Design review of a nanobody against a peptidase inhibitor family I36 protein

The target was a Streptosporangiales protein of peptidase inhibitor family I36, possibly a single domain of it: MNGIVRRVSLTVAGAAVAAGVTVPVSAAHADEPLPCPRIFGVLCVFTGPNGHGELRLFRHEEQFLAPPVRSAQNQSPLPWCLYRDPGFNGEHREIDRGQTIGDLGFHAHSARPGNCPA

The starting binder was a 125-residue nanobody (VHH): EVQLQASGGGFVQPGGSLRLSCAASGYDFSRYAMGWFRQAPGKEREFVSAIGSGNGSYTYYADSVKGRFTISRDNSKNTVYLQMNSLRAEDTATYYCAPLPGSGWGGGRLGDIYWGQGTQVTVSS

Here is the predicted structure of the unmutated complex.
Amino acid sequence: MNGIVRRVSLTVAGAAVAAGVTVPVSAAHADEPLPCPRIFGVLCVFTGPNGHGELRLFRHEEQFLAPPVRSAQNQSPLPWCLYRDPGFNGEHREIDRGQTIGDLGFHAHSARPGNCPA
Amino acid sequence: EVQLQASGGGFVQPGGSLRLSCAASGYDFSRYAMGWFRQAPGKEREFVSAIGSGNGSYTYYADSVKGRFTISRDNSKNTVYLQMNSLRAEDTATYYCAPLPGSGWGGGRLGDIYWGQGTQVTVSS
Repeated sequence: MNGIVRRVSLTVAGAAVAAGVTVPVSAAHADEPLPCPRIFGVLCVFTGPNGHGELRLFRHEEQFLAPPVRSAQNQSPLPWCLYRDPGFNGEHREIDRGQTIGDLGFHAHSARPGNCPA
Repeated sequence: EVQLQASGGGFVQPGGSLRLSCAASGYDFSRYAMGWFRQAPGKEREFVSAIGSGNGSYTYYADSVKGRFTISRDNSKNTVYLQMNSLRAEDTATYYCAPLPGSGWGGGRLGDIYWGQGTQVTVSS
């Protein structure tokens, strides 16, 4: 058997199978590292995408980020949730521990440790 | 103890204007960002506007009120304001003010907060 393989998901004739799309372990989370200091236990954020603009480091919740932030690197042991509006309101995005997000897709005005609400 | 008292609401026709005030006491007002929130019956409380600590150079508005509402503060009076212009029926709600603490400038945890009753804004023909 098999082979097909190797391996693309979009083709398969009757003699072979496609399969095996490897899901890169870090594909959904594999943004380039941001220019953050190597400090454990913080959320590292920037006011622009991809580590541009001003750097900020947080250990605790922030109910109003002014100016807002567009990129983040989670160097803490907890997930963080970033929100579009102050006071943990509006559109949100979760950042798992160790994850880097080069562009949140919105300007975040508040952030707190913990999972985003469902 | 932290206390917040919103006032200035009332009954107004569509297109009208109102100015809300929120008097704050029991904490170092100028060190905290402030926000306005509103809640209509049967709905969740929603964000309206925020102003930064200090002289309030940074302001931010929910899309639904941008261009019609203006937030400001007067630190000598420990008061935050919301000027509401071009009011619409969907602005009908009870309006509340609140500090927005954070780890940044002056943003440490506050003690017990007494929010008051809010101030009712009713926009109807």

Residues are numbered sequentially along each chain, not by an antibody scheme. All structures and binding effects described here were computed, and none was measured.

The site lay mainly on target loops. Target Phe64 met binder Ala33 (CDR1), Ala50 and Tyr58 (CDR2), Tyr60 (framework) and Leu100 (CDR3). Binder Phe47 and Tyr60 covered target Asp85 and Pro86, while CDR3 hydrogen-bonded to target Glu62 and Gln63. Every change below was made in the binder, and each mutant was built on and compared with the incumbent, the best design up to that point.

Mutant 1. Due to p.Trp105Ser, the predicted interaction was reinforced. Neither side chain at this CDR3 position held a steady contact with the target, so the contacts did not explain the gain. Shedding a bulky, unengaged ring may have helped the loop settle. This mutant became the incumbent.

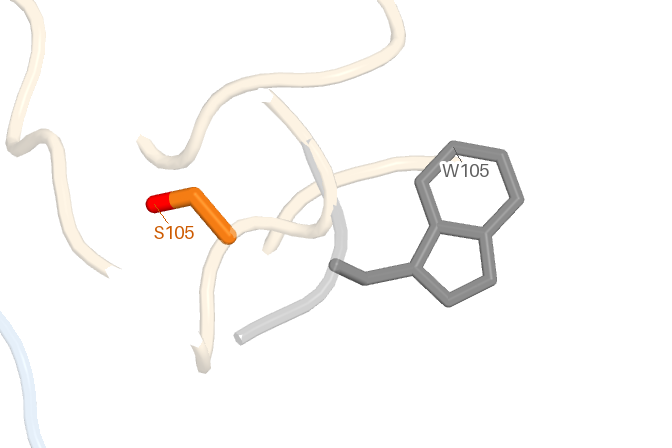
The p.Trp105Ser change, old binder overlaid on the new pose, with the old side chain gray and the new orange; target residues, blue in close-ups, are too distant to appear. Only one of the repeated predictions is pictured each time, with dashes for its possible hydrogen bonds; some don't hold up in repeat predictions, and the text doesn't count them.

Mutant 2. Summary for p.Gly52Thr/p.Ser53Ala: a predicted improvement. In CDR2, Gly52 had only grazed target Phe64, whereas threonine packed against it. Position 53 stayed clear of the target. A compact side chain filling space beside the ring was a plausible cause, although neither change was tested alone. Both were carried forward.

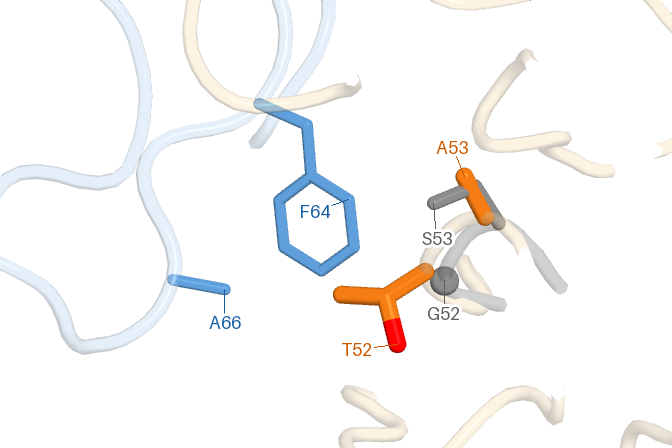
The p.Gly52Thr/p.Ser53Ala changes with target Phe64 and Ala66.

Mutant 3. Looking at p.Gly111Arg, the computed binding verdict was neutral. Where the CDR3 glycine had made no lasting contact, arginine lay against target His60 and formed a backbone hydrogen bond to target Gln63. Binder Ile113 also reached Gln63, but binder Gly104 lost its backbone bond to target Glu62, perhaps offsetting these additions. The incumbent stood.

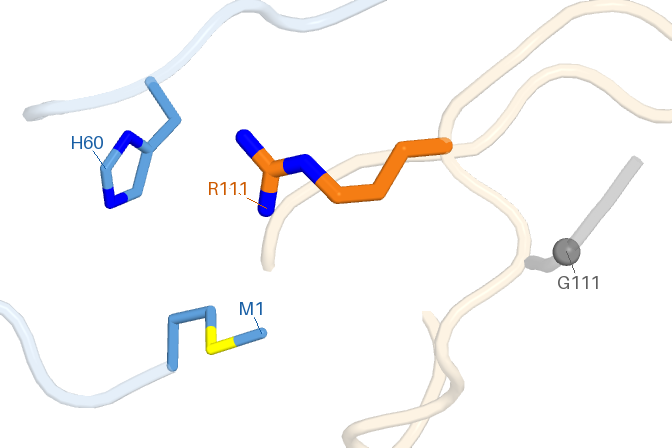
The p.Gly111Arg change, old binder overlaid on the new pose, with target Met1 and His60.

Mutant 4. Predicted affinity annotation (p.Thr52Asn/p.Ala53Ser): no real departure from the incumbent. Asparagine rested on target Phe64 as threonine had, and position 53 remained unengaged. Modest size at 52 therefore seemed to matter more than threonine's particular shape. Neither change was kept.

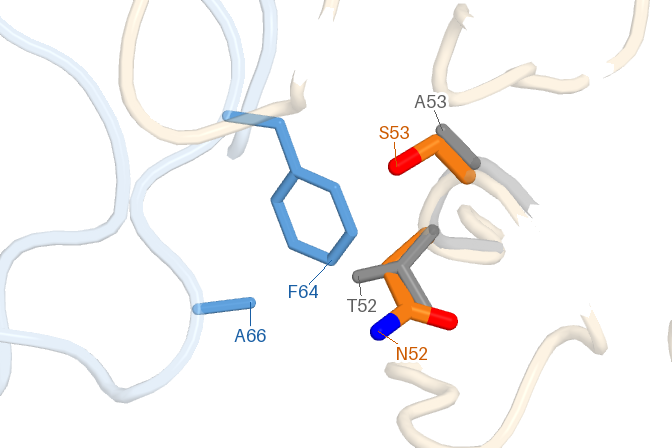
The p.Thr52Asn/p.Ala53Ser changes with target Phe64 and Ala66.

Mutant 5. Modelled binding, given p.Tyr58Ser/p.Gly102Glu, dropped sharply. Binder Tyr58 had spanned target Phe64, Ala66 and Pro68 and hydrogen-bonded to target His109; serine retained none of this. Glu102 in CDR3 merely brushed the target, bringing negative charge near its Glu62. Binder Ala50 lost target Pro86, and binder Leu100 and Pro101 lost, respectively, their packing and backbone bond with target Gln63. Either change could have contributed, and both were discarded.

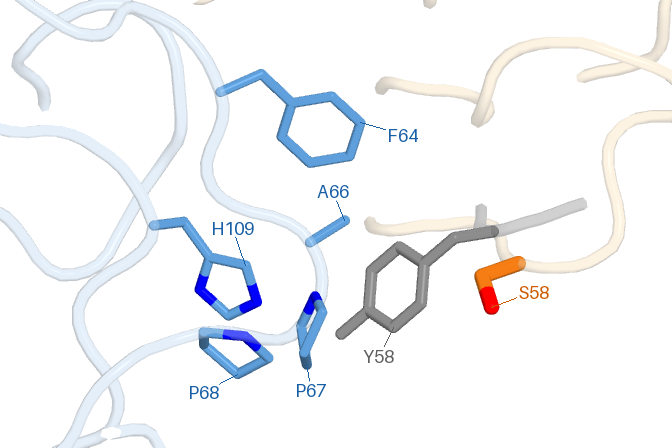
The p.Tyr58Ser change with target Phe64, Ala66, Pro68 and His109.

Mutant 6. Relative to the incumbent, p.Gly104Trp made the predicted interaction neither stronger nor weaker. Tryptophan preserved this CDR3 position's backbone bond to target Glu62 and added packing against the target's strand residues Arg56 and Phe58. There was evidently room for a large ring, but the extra contact brought no clear benefit. Gly104 stayed.

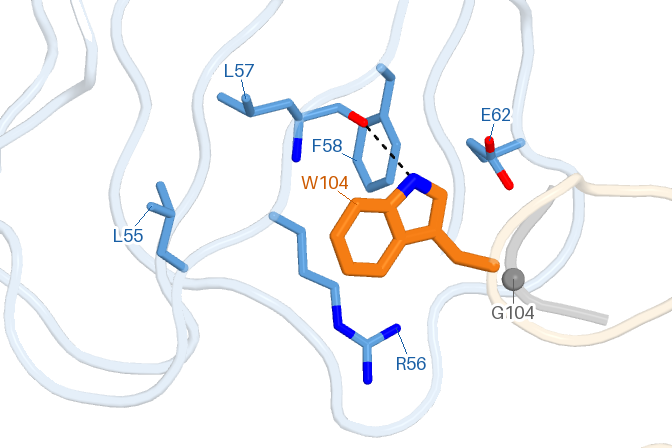
The p.Gly104Trp change with target Arg56, Phe58 and Glu62.

Mutant 7. Due to p.Ala33Arg/p.Ala50Leu/p.Pro101Leu, the predicted interaction was severely undermined. The complex could not be modelled reliably, leaving the new contacts unknown. Both alanines had sat against target Phe64, and Pro101 had bonded backbone to backbone with target Gln63. Crowding around Phe64 or a loosened CDR3 might have been responsible. The mutant was dropped.

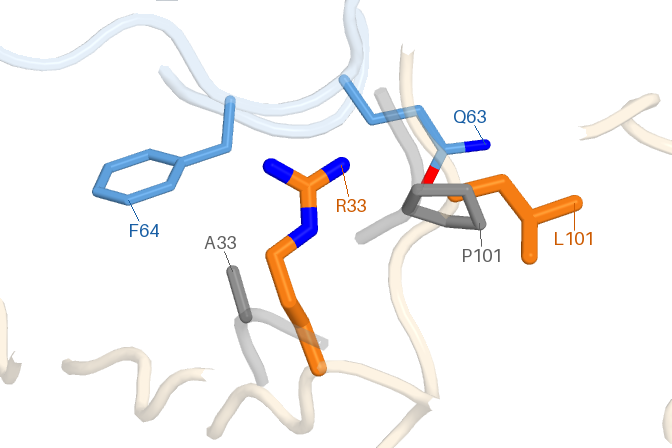
The p.Pro101Leu and p.Ala33Arg changes with target Gln63 and Phe64.

Mutant 8. Summary for p.Leu100Val/p.Gly104Ala: a large predicted setback. Valine still touched target Gln63 and Phe64, but Ala104 lacked glycine's bond to target Glu62. Binder Pro101 and Ser103 lost their backbone bonds too, and binder Ala50 left target Pro86, although binder Tyr58 gained packing on target His109. The shorter, branched valine, the alanine or both may have displaced the CDR3 backbone. The incumbent remained.

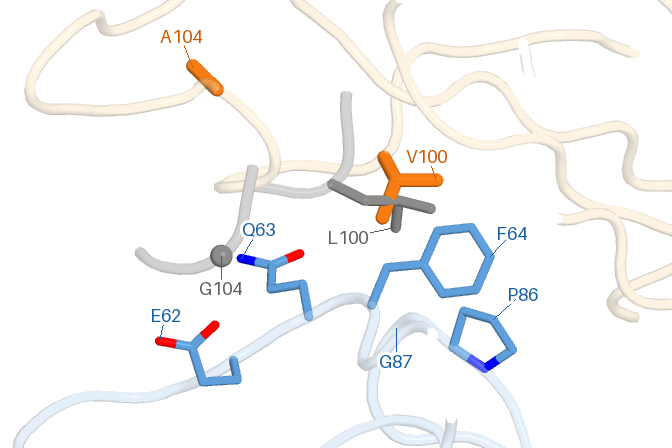
The p.Leu100Val/p.Gly104Ala changes with target Glu62, Gln63, Phe64 and Pro86.

Mutant 9. Looking at p.Ala50Val/p.Pro101Lys/p.Ser103Arg, the computed binding verdict was strongly unfavorable. Val50 kept alanine's partners, and Lys101 added backbone bonding with target Gln63 and Phe64. Arg103 gave up serine's side-chain bond to target Glu62 and lay against target Arg56, Phe58 and Leu65, placing two positive charges together. The pose shifted, taking binder Tyr58 off target Pro68 and binder Tyr60 off Phe64. Repulsion and displacement probably outweighed the new contacts, and nothing was retained.

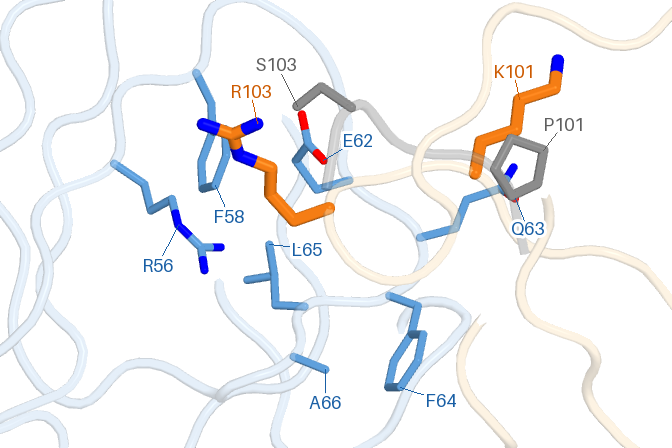
The p.Ser103Arg and p.Pro101Lys changes, old binder overlaid on the new pose, with target Arg56, Phe58, Glu62, Gln63 and Phe64.

Mutant 10. Predicted affinity annotation (p.Ala53Ser/p.Leu100Phe/p.Gly108Pro): a decline from the incumbent. Phe100 extended leucine's contacts to target Pro86 and Gly87, while positions 53 and 108 stayed off the target. Binder Arg109 gained a salt bridge with target Glu61, and binder Tyr58 packed against target His109. However, binder Pro101 and Ser103 again lost their backbone bonds, suggesting that the larger ring or the rigid proline had reshaped CDR3. The mutant was set aside.

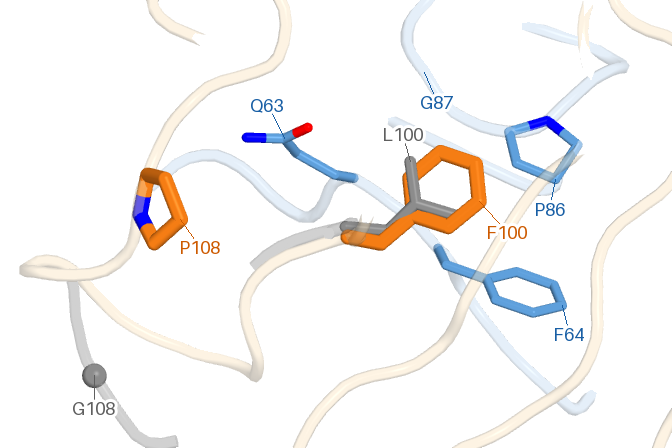
The p.Leu100Phe and p.Gly108Pro changes with target Gln63, Phe64, Pro86 and Gly87.

Mutant 11. Modelled binding, given p.Leu100Val/p.Pro101Gly/p.Gly104Tyr, fell. Val100 kept leucine's partners. Gly101 still bonded to target Gln63 through its backbone but lacked proline's packing there. Tyr104 held the bond to target Glu62 and met target Arg56 and Phe58, much as the neutral tryptophan had. Suspicion thus fell on the smaller side chain at 100 or the added flexibility at 101. The incumbent was unchanged.

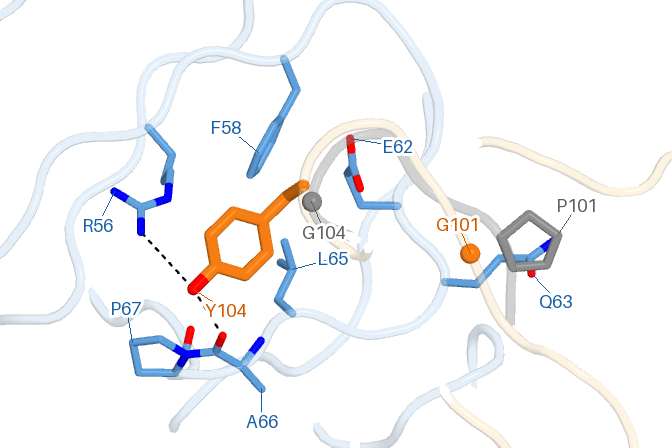
The p.Gly104Tyr and p.Pro101Gly changes with target Arg56, Phe58, Glu62 and Gln63.

Mutant 12. Relative to the incumbent, p.Ile51Pro/p.Thr52Lys/p.Leu100Asp made the predicted interaction much weaker. No trustworthy binding geometry emerged. All three original residues had bordered target Phe64, Ile51 only lightly. Charges beside that nonpolar ring would be costly to bury, and proline could have distorted the start of CDR2, but these effects could not be separated. None was adopted.

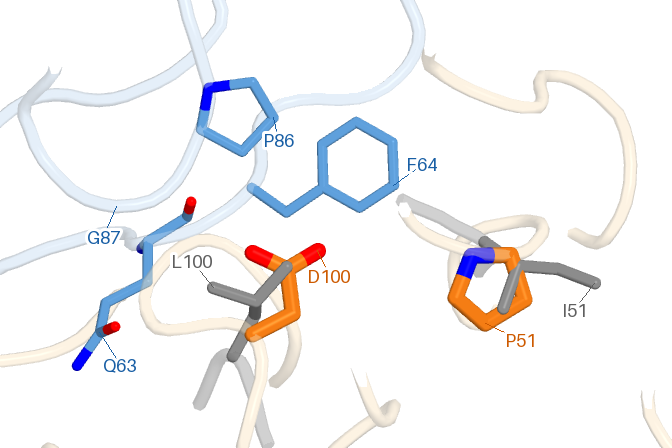
The p.Leu100Asp and p.Ile51Pro changes, overlaid on the earlier design's pose, with target Gln63, Phe64, Pro86 and Gly87.

Mutant 13. Due to p.Thr52Tyr, the predicted interaction was greatly undermined. Tyrosine kept the contact with target Phe64 and added target Ala66, so lost contacts could not account for the result. Since threonine and asparagine had both been accommodated, the ring was probably too bulky for this spot. Thr52 stayed.

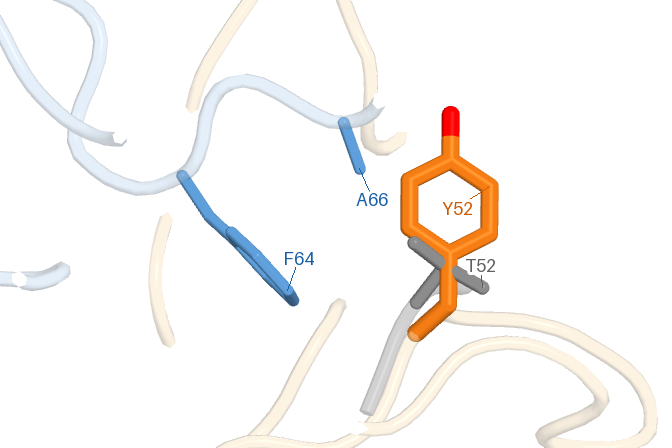
The p.Thr52Tyr change with target Phe64 and Ala66.

Mutant 14. Summary for p.Gly104Ser/p.Gly111Arg/p.Asp112Gly: a predicted improvement. Ser104 gave up the backbone bond to target Glu62 and only skimmed the surface, and Arg111 made no steady contact. Gly112, replacing an unengaged CDR3 aspartate, formed a backbone bond to target Gln63. In the framework, binder Phe37 reached target Gly87 and binder Phe47 gained a backbone bond to target Asn89. Glycine's flexibility, or less negative charge facing an acidic site, may have helped. Arg111 alone had been neutral, and no single change could be credited. This mutant became the incumbent.

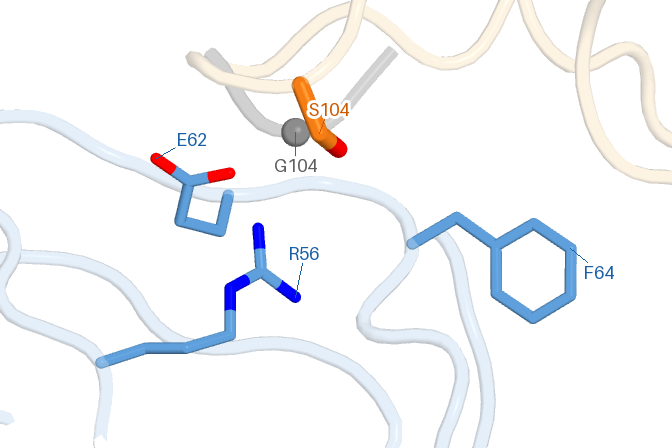
The p.Gly104Ser change with target Arg56, Glu62 and Phe64.

Mutant 15. Looking at p.Ala33Lys/p.Ser103Glu, the computed binding verdict was unfavorable. Lys33 stayed against target Phe64, bonded to its backbone and formed a salt bridge with target Glu62. Glu103 traded serine's side-chain bond to Glu62 for contacts along target Phe58 to Glu61, and binder Ser104 now bonded to Glu62. Binder Phe47 lost its bond to target Asn89. The cost of burying charged groups may have exceeded the value of the new bonds. The mutant was not kept.

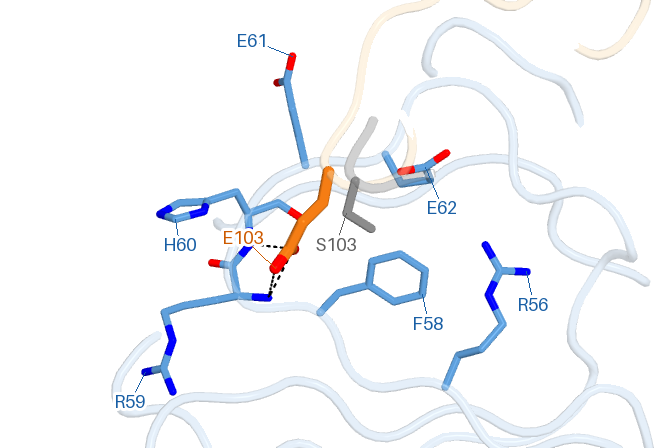
The p.Ser103Glu change with target Phe58, Arg59, His60, Glu61 and Glu62.

Mutant 16. Predicted affinity annotation (p.Gly102Ala): a decline from the incumbent. Glycine had lightly touched target Glu61 and Glu62; alanine was similarly marginal beside target Glu62, Gln63 and Phe64. Binder Phe47 again lost its bond to target Asn89. That one methyl group mattered suggested tight space or a backbone turn best suited to glycine, consistent with the outcome of the Glu102 mutant. Gly102 was retained.

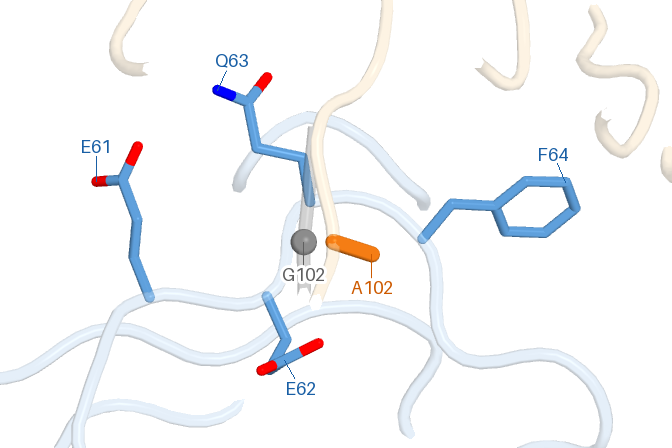
The p.Gly102Ala change with target Glu61, Glu62, Gln63 and Phe64.

Mutant 17. Modelled binding, given p.Thr52Tyr/p.Ser103Leu/p.Ser104Asn, dropped steeply. Tyr52 again met target Phe64 and Ala66. Leu103 kept the backbone bond to target Glu62 but had no hydroxyl to bond with, and Asn104 remained peripheral. Binder Arg111 reached target His60, while the bonds from binder Phe47 to target Asn89 and from binder Tyr58 to target His109 disappeared. Tyr52, already damaging alone, was the leading suspect. The incumbent stood.

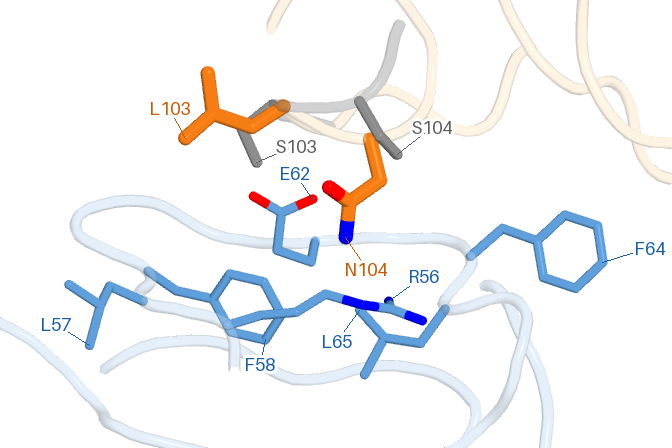
The p.Ser103Leu and p.Ser104Asn changes with target Arg56, Phe58, Glu62 and Phe64.

The best design was mutant 14, carrying p.Gly52Thr/p.Ser53Ala/p.Gly104Ser/p.Trp105Ser/p.Gly111Arg/p.Asp112Gly. It was predicted to bind far better than the start, with a confidently modelled interface: EVQLQASGGGFVQPGGSLRLSCAASGYDFSRYAMGWFRQAPGKEREFVSAITAGNGSYTYYADSVKGRFTISRDNSKNTVYLQMNSLRAEDTATYYCAPLPGSSSGGGRLRGIYWGQGTQVTVSS

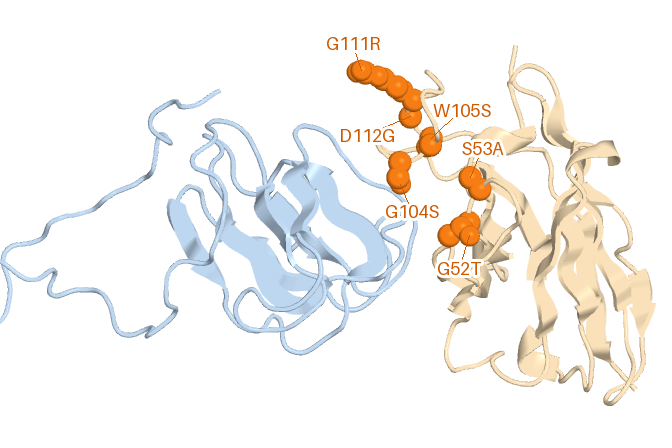
The final complex, target pale blue and binder pale orange, with side chains that differ from the start shown as orange spheres.

The predictions favored a close-fitting, uncharged surround for target Phe64: alanines at binder 33 and 50, leucine at 100, and a compact threonine or asparagine at 52. Binder Tyr58 and Tyr60 combined ring packing with hydrogen bonds to target His109 and Asp85, respectively, while binder Phe37 and Phe47 covered the target loop from Asp85 to Asn89. Along target Glu62 and Gln63, the favored CDR3 had Pro101, Gly102, a hydrogen-bonding Ser103 and Gly112, with small residues at 104 and 105, although 104 also tolerated tryptophan.

The clearest things to avoid, each tested alone, were tyrosine at binder 52 and even a methyl side chain at 102. Combined changes also argued, less directly, against bulk or charge around target Phe64, a positive residue beside target Arg56, and loss of binder Tyr58. Extra contacts often failed to improve predicted binding, particularly when they came at the expense of the backbone bonds along the target loop.